Designing a minibinder against a bacterial DUF1330 protein

The binder covers a patch on a bacterial DUF1330 domain-containing protein where a helix lies alongside strands and their adjoining loops. It is a helical minibinder of 90 residues and makes most of its contacts through its third helix. All structures and binding outcomes here come from computation, and none is measured.

Target sequence: MQVNSQIDESVQQLCVWYGDGHDDLSPKADQWRLILERPANQPITLINFFKFRSIAEYPQDNHQISENISGQDAFNQYASISISTMERVGGRFLLVGPYEGVFLGQDEDWDLVAIGSYPNLESFMGLHTDLDYRNAYCHRKAACEHQKVILCSS

Starting binder: EEEEEKKKKKRYKKIIKKAKKAFRKVFKNPDDYTDEEVEDIADSIEDIVEGDEDLPEAVRTFLMMIKAQALRLLRRIRRRRRRRRRRRRR

Predicted starting complex, target first:
Amino acid sequence: MQVNSQIDESVQQLCVWYGDGHDDLSPKADQWRLILERPANQPITLINFFKFRSIAEYPQDNHQISENISGQDAFNQYASISISTMERVGGRFLLVGPYEGVFLGQDEDWDLVAIGSYPNLESFMGLHTDLDYRNAYCHRKAACEHQKVILCSS
Amino acid sequence: EEEEEKKKKKRYKKIIKKAKKAFRKVFKNPDDYTDEEVEDIADSIEDIVEGDEDLPEAVRTFLMMIKAQALRLLRRIRRRRRRRRRRRRR
């Protein structure tokens, strides 16, 4: 009976750290739950699609007089932390490459595709509870006009 | 031994910093650069990746990620320039 209560508390904490997800730049509560309710030993694969802003937008600052950086530069600040943290928690990247278009299906417009893999739930949560990763996530939000992250079993 | 390992870590931090710096101006003002200039920067990143067998995986992944961003930007610019040429022929 404590398992569902622990998941609820974890989801609430994740939403405090990352936001409620209604801006589509972080997961919503139900999207976090989708992962947390899976068997703990099941591998997790996330297929990330990023569309970068031309100029990064930081949501809480009064940045009206500072020189603005590109979305790519903001994303690189995030990536310099997230890639090393991913490796440390036992995750790995299966692909990092430029988006080149739709081979089959309706048109979409992205810039970068990154596919990350975690061996289990502990590895995934190790990333998302890491203080440096949590502090860096604002750069990912500032960098991206749009995001899509697809959960897949591997 | 410890001196050698500290030098390696410092060297890798410099590589990441140089890569970020090299692309910063391109990402901000891509129309100021030719296709060859952007390709030369991307090629230099690939040379670093292929030329250092001891490169940490996280550093390799970061360098490939920033190269991917540059290549995508170049492709978008080429596509936009072709669309402008079609419209002007009208």

Every replacement is made in the binder, and each trial starts from the running best, initially the starting design.

1. Where does K28T/T61F stand relative to the running best? Far behind, in predicted binding. Binder K28, in helix 1, only grazes the target, while T61, in helix 3, rests against target I83 and F93. A phenylalanine may be too bulky there, but the variant cannot be placed reliably on the target, so the cause is uncertain.

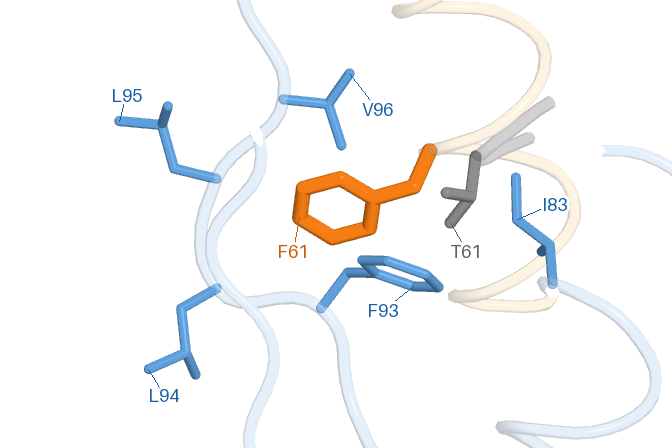
T61F near target I83, F93 and V96, with the old side chain gray, the new one orange and the target's residues blue. Here and below, any dashes link polar atoms that lie close in one sampled model; the text follows the consensus of the predictions, so the two can differ.

2. How does binding shift, if at all, with F23L/R75I? It is predicted to shift upward. In binder helix 1, L23 brushes target Q72 and N76, where F23 makes no lasting contact. In helix 3, I75 still lies against target E100 but gives up arginine's salt bridge and backbone hydrogen bond. Binder R79 now bonds to that backbone, which may compensate. Both replacements are carried forward.

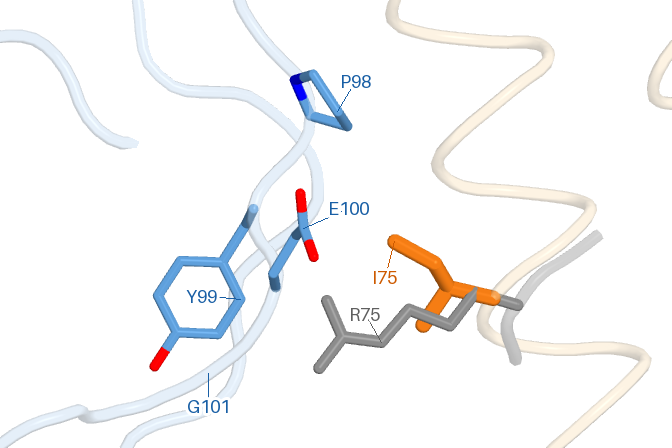
R75I beside target P98, Y99 and E100.

3. True or false: R72Y/R76V changes binding very little. False; predicted binding deteriorates sharply. Both binder arginines, in helix 3, form salt bridges with target D111, and R72 also pairs with D109. Y72 hydrogen-bonds to target D111 and the W110 backbone but has no charge, while V76 loses contact. Removing both positive charges from this acidic patch may explain the drop.

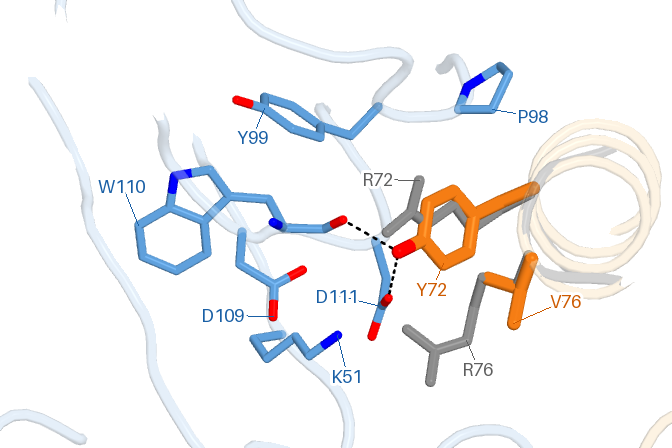
R72Y/R76V near target K51, D109, W110 and D111.

4. Is binding lost with L23V/A68L/L71V? Yes, it is predicted to decline steeply. Binder A68 sits against target V96, G97 and P98, L71 leans on P98, and L23 makes only light contact. The variant has no dependable placement. Leucine may crowd the space that alanine fits, though shortening the other two side chains could also matter.

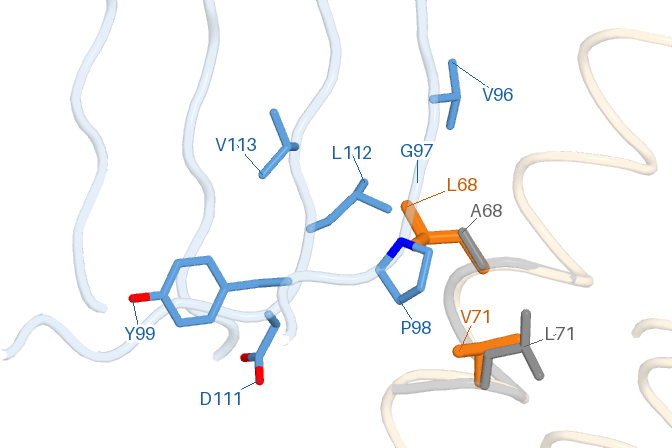
A68L/L71V near target V96, G97 and P98, with the variant laid onto the earlier design's pose.

5. What is the expected binding outcome of F27Q/R76K? Probably improved binding. Binder Q27, in helix 1, keeps phenylalanine's contact with target Q72 but not with S70. Binder K76 preserves the salt bridge to target D111, still near the like charge of K51. A polar side chain may suit the polar surface facing position 27, but the contacts show no clear gain. Both replacements are kept.

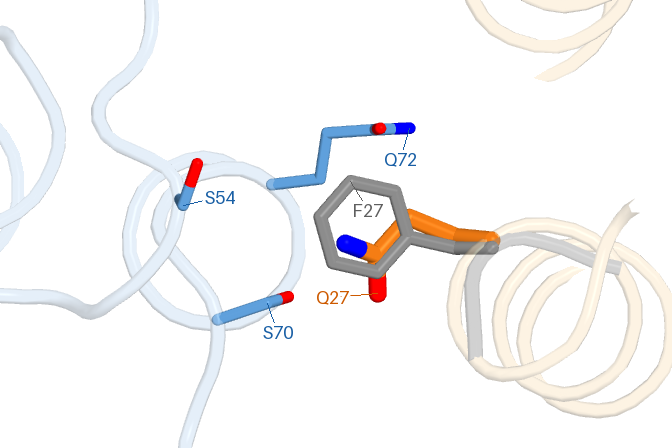
F27Q beside target S54, S70 and Q72.

6. How would you describe the impact of L23P/R24Q on binding? Negligible, the prediction suggests. Binder P23 loses leucine's faint contacts, and Q24 trades a salt bridge with target D73 for a hydrogen bond and close contact. This part of helix 1 seems tolerant, even of proline. The running best stays.

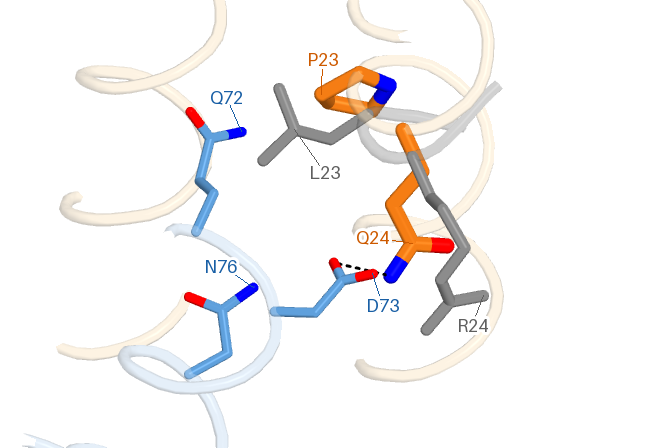
L23P/R24Q near target Q72, D73 and N76.

7. Where does A58P/M65F stand against the running best? About level in predicted binding. Binder M65, in helix 3, meets target F75, V96 and L112, and F65 extends this to I83, F93 and A114. Binder P58 settles against target E87, which alanine only skims. The ring fills the hydrophobic pocket more fully, but proline, which can strain a helix, may offset that. Neither is kept.

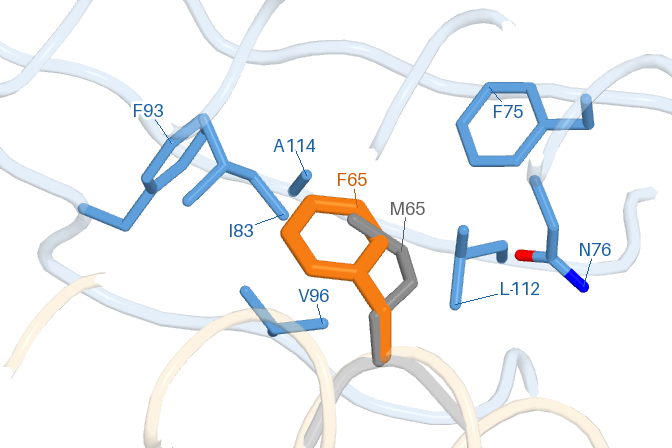
M65F among target F75, I83, F93, V96, L112 and A114.

8. How does binding shift, if at all, with A58L/F62V? It shifts far downward in the prediction. Binder F62 spans A79, S80 and I83 on the target's helix, whereas V62 reaches only I83. Binder L58 fits more closely against target I83 and S84 than alanine does, but this apparently cannot replace the ring's broad cover.

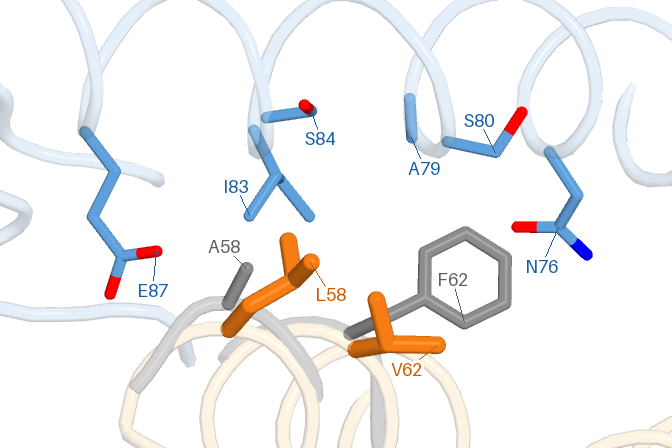
A58L/F62V facing target A79, S80, I83 and S84.

9. True or false: A68M/R72K leaves binding nearly unchanged. False; modelled binding deteriorates greatly. With no trustworthy placement, the new contacts are unknown. Binder K72 keeps the charge that pairs with target D109 and D111, though lysine offers fewer hydrogen bonds than arginine. Binder M68 again puts a large side chain against target V96 and G97, so crowding is plausible, as in trial 4.

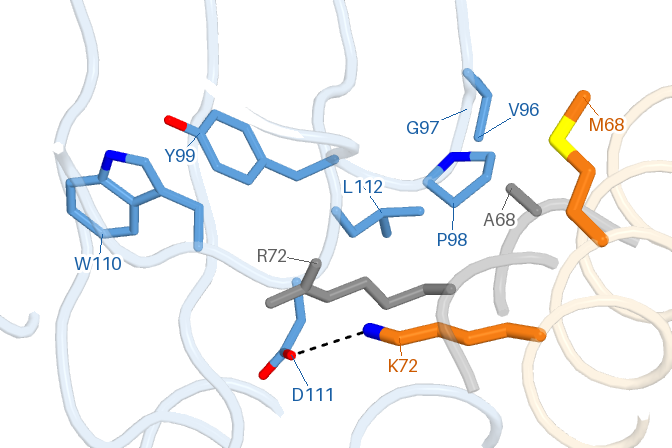
A68M/R72K near target V96, G97, Y99 and D111.

10. Is binding lost with L23Y/R24Y/Q69M? Yes, predicted binding declines. Binder Y23 rests on target Q72, and Y24 replaces the D73 salt bridge with hydrogen bonds to target D73 and N76. In helix 3, M69 touches target F52, Q72, F75 and N76 but cannot make glutamine's hydrogen bonds to Q72 and N76. Leaving those amides without their partner may cost more than the extra contact returns.

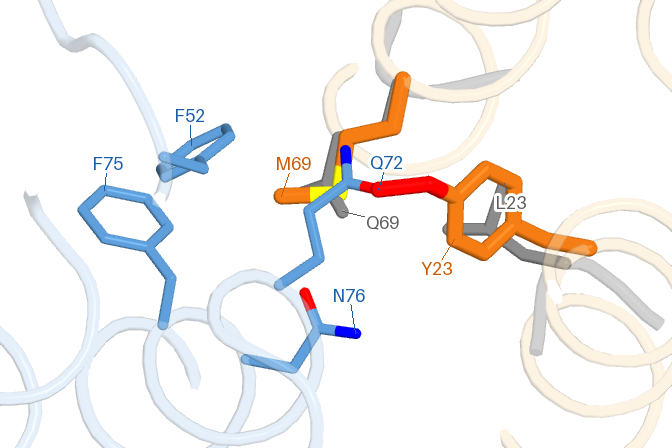
L23Y/Q69M near target F52, Q72, F75 and N76.

11. What is the expected binding outcome of F62V/A68G? Probably much diminished binding. Binder V62 again loses target A79 and S80, while G68 loses V96 and G97 and only grazes P98. Binder M65 and L71 also slip from target F75 and P98, respectively. Shrinking both side chains seems to loosen the hydrophobic face of helix 3, and glycine may also destabilize the helix.

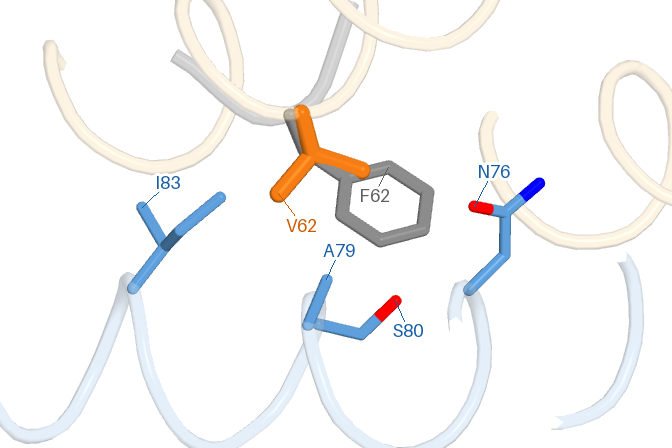
F62V opposite target N76, A79, S80 and I83.

12. How would you describe the impact of Q27R/R72A/K76Q? Negative for predicted binding. Binder R27 gains hydrogen bonds to target S70 and Q72 and a salt bridge with D73. Binder A72 and Q76 still touch target D111, but their salt bridges are gone, as are arginine's bonds to the Y99 and W110 backbone. As in trial 3, leaving both positions uncharged may be the cost.

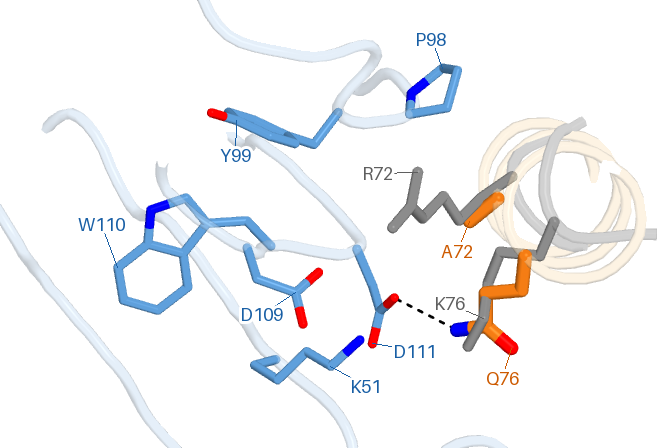
R72A/K76Q near target Y99, D109, W110 and D111.

13. Where does F62Q/K76H stand relative to the running best? Far behind, by prediction. Binder Q62 keeps target S80 and I83 but loses A79, putting a polar group where the ring lay. Binder H76, probably uncharged, loses the salt bridge and scarcely reaches target D111. Binder I75 and R79 also let go of target E100. Either replacement could be responsible.

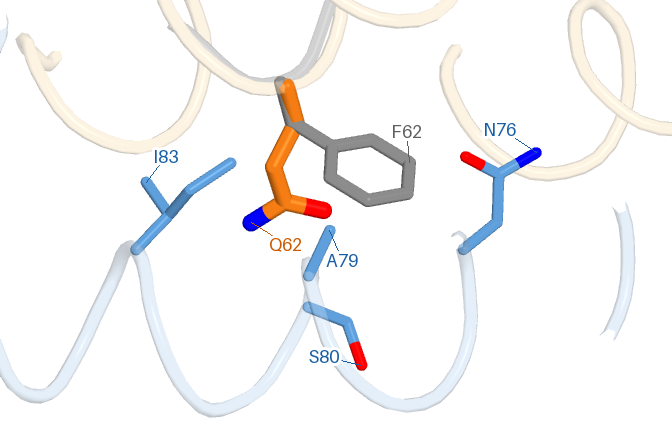
F62Q beside target A79, S80 and I83.

14. How does binding shift, if at all, with Q27N/D40N/M65F? The predicted shift is upward. Binder N27 keeps the contact with target Q72, and position 40, in helix 2, has no lasting contact before or after. Binder F65 again adds target I83, F93 and A114 to methionine's contacts, this time without a proline at 58. Better filling of the pocket is a likely reason, though it is not tested alone. All three replacements are carried forward.

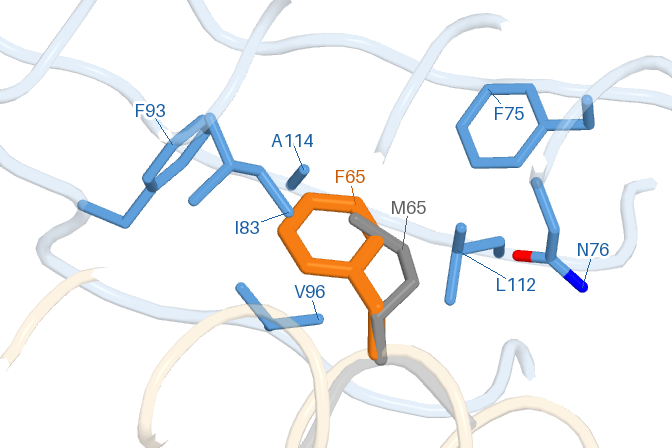
M65F surrounded by target F75, I83, F93, V96, L112 and A114.

15. True or false: K20M/N27H/A58P changes binding very little. False; computed binding deteriorates. In binder helix 1, M20 newly brushes target N76, while H27 weakens the Q72 contact. Binder P58 meets target E87 instead of S84, and Q69 loses target F52. A penalty for proline would fit trial 7 too, but the other replacements may contribute.

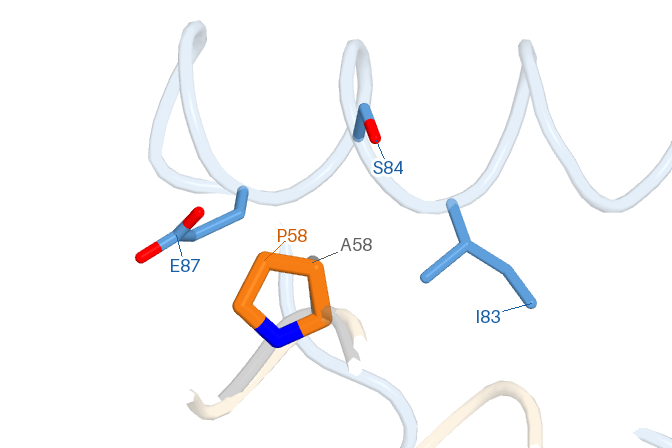
A58P near target I83, S84 and E87.

16. Is binding lost with E57S/R72S/R78K? No, it is predicted to be roughly preserved. Binder S72 gives up the salt bridges to target D109 and D111, but still touches P98 and bonds to the D111 backbone. Binder S57 and T61 gain hydrogen bonds to target E87, and position 78 stays out of contact. R72 thus appears dispensable here, perhaps because K76 remains and serine at 57 removes a negative charge near E87. The running best stays.

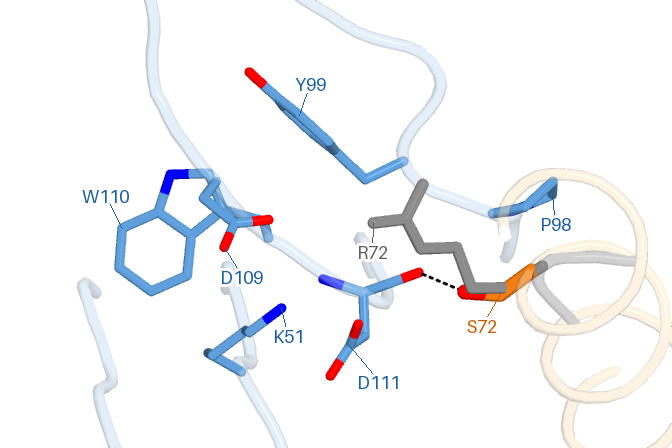
R72S near target P98, D109, W110 and D111.

The best design overall comes from trial 14. It carries F23L/F27N/D40N/M65F/R75I/R76K, has a confidently modelled interface and is predicted to bind far better than the starting design.

Final binder: EEEEEKKKKKRYKKIIKKAKKALRKVNKNPDDYTDEEVENIADSIEDIVEGDEDLPEAVRTFLMFIKAQALRLLIKIRRRRRRRRRRRRR

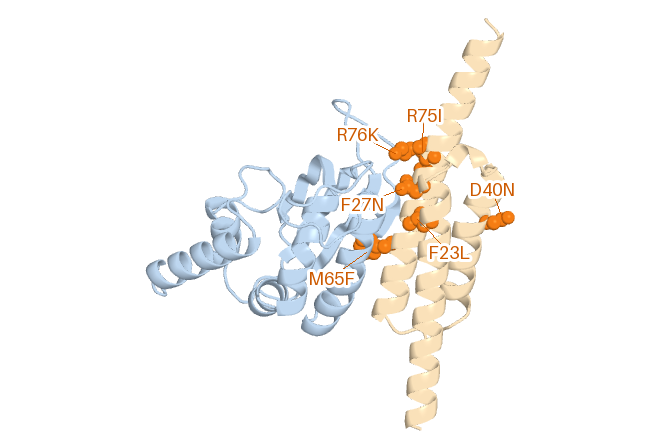
The final complex, with the target pale blue, the binder pale orange and side chains that differ from the start as orange spheres.

Because every trial combines replacements, preferences at single positions are inferences. The predictions favor an interface carried by binder helix 3, with phenylalanine at 62 across target A79, S80 and I83, and another at 65 in the pocket around target F75, F93, V96 and L112. Beside these, they favor compact T61, alanine at 68 against target V96 and G97, and Q69 bonding to target N76. At the acidic patch around target D111, they favor keeping a positive charge at binder 76, with arginine or serine at 72. Farther along, binder I75 and R79 meet target E100, and in helix 1 a modest polar residue at 27 suits target Q72.

The predictions argue against a smaller or polar side chain at binder 62, anything larger or smaller than alanine at 68, and leaving both 72 and 76 uncharged. More tentatively, they disfavor bulk at 61, proline at 58 and a nonpolar residue at 69.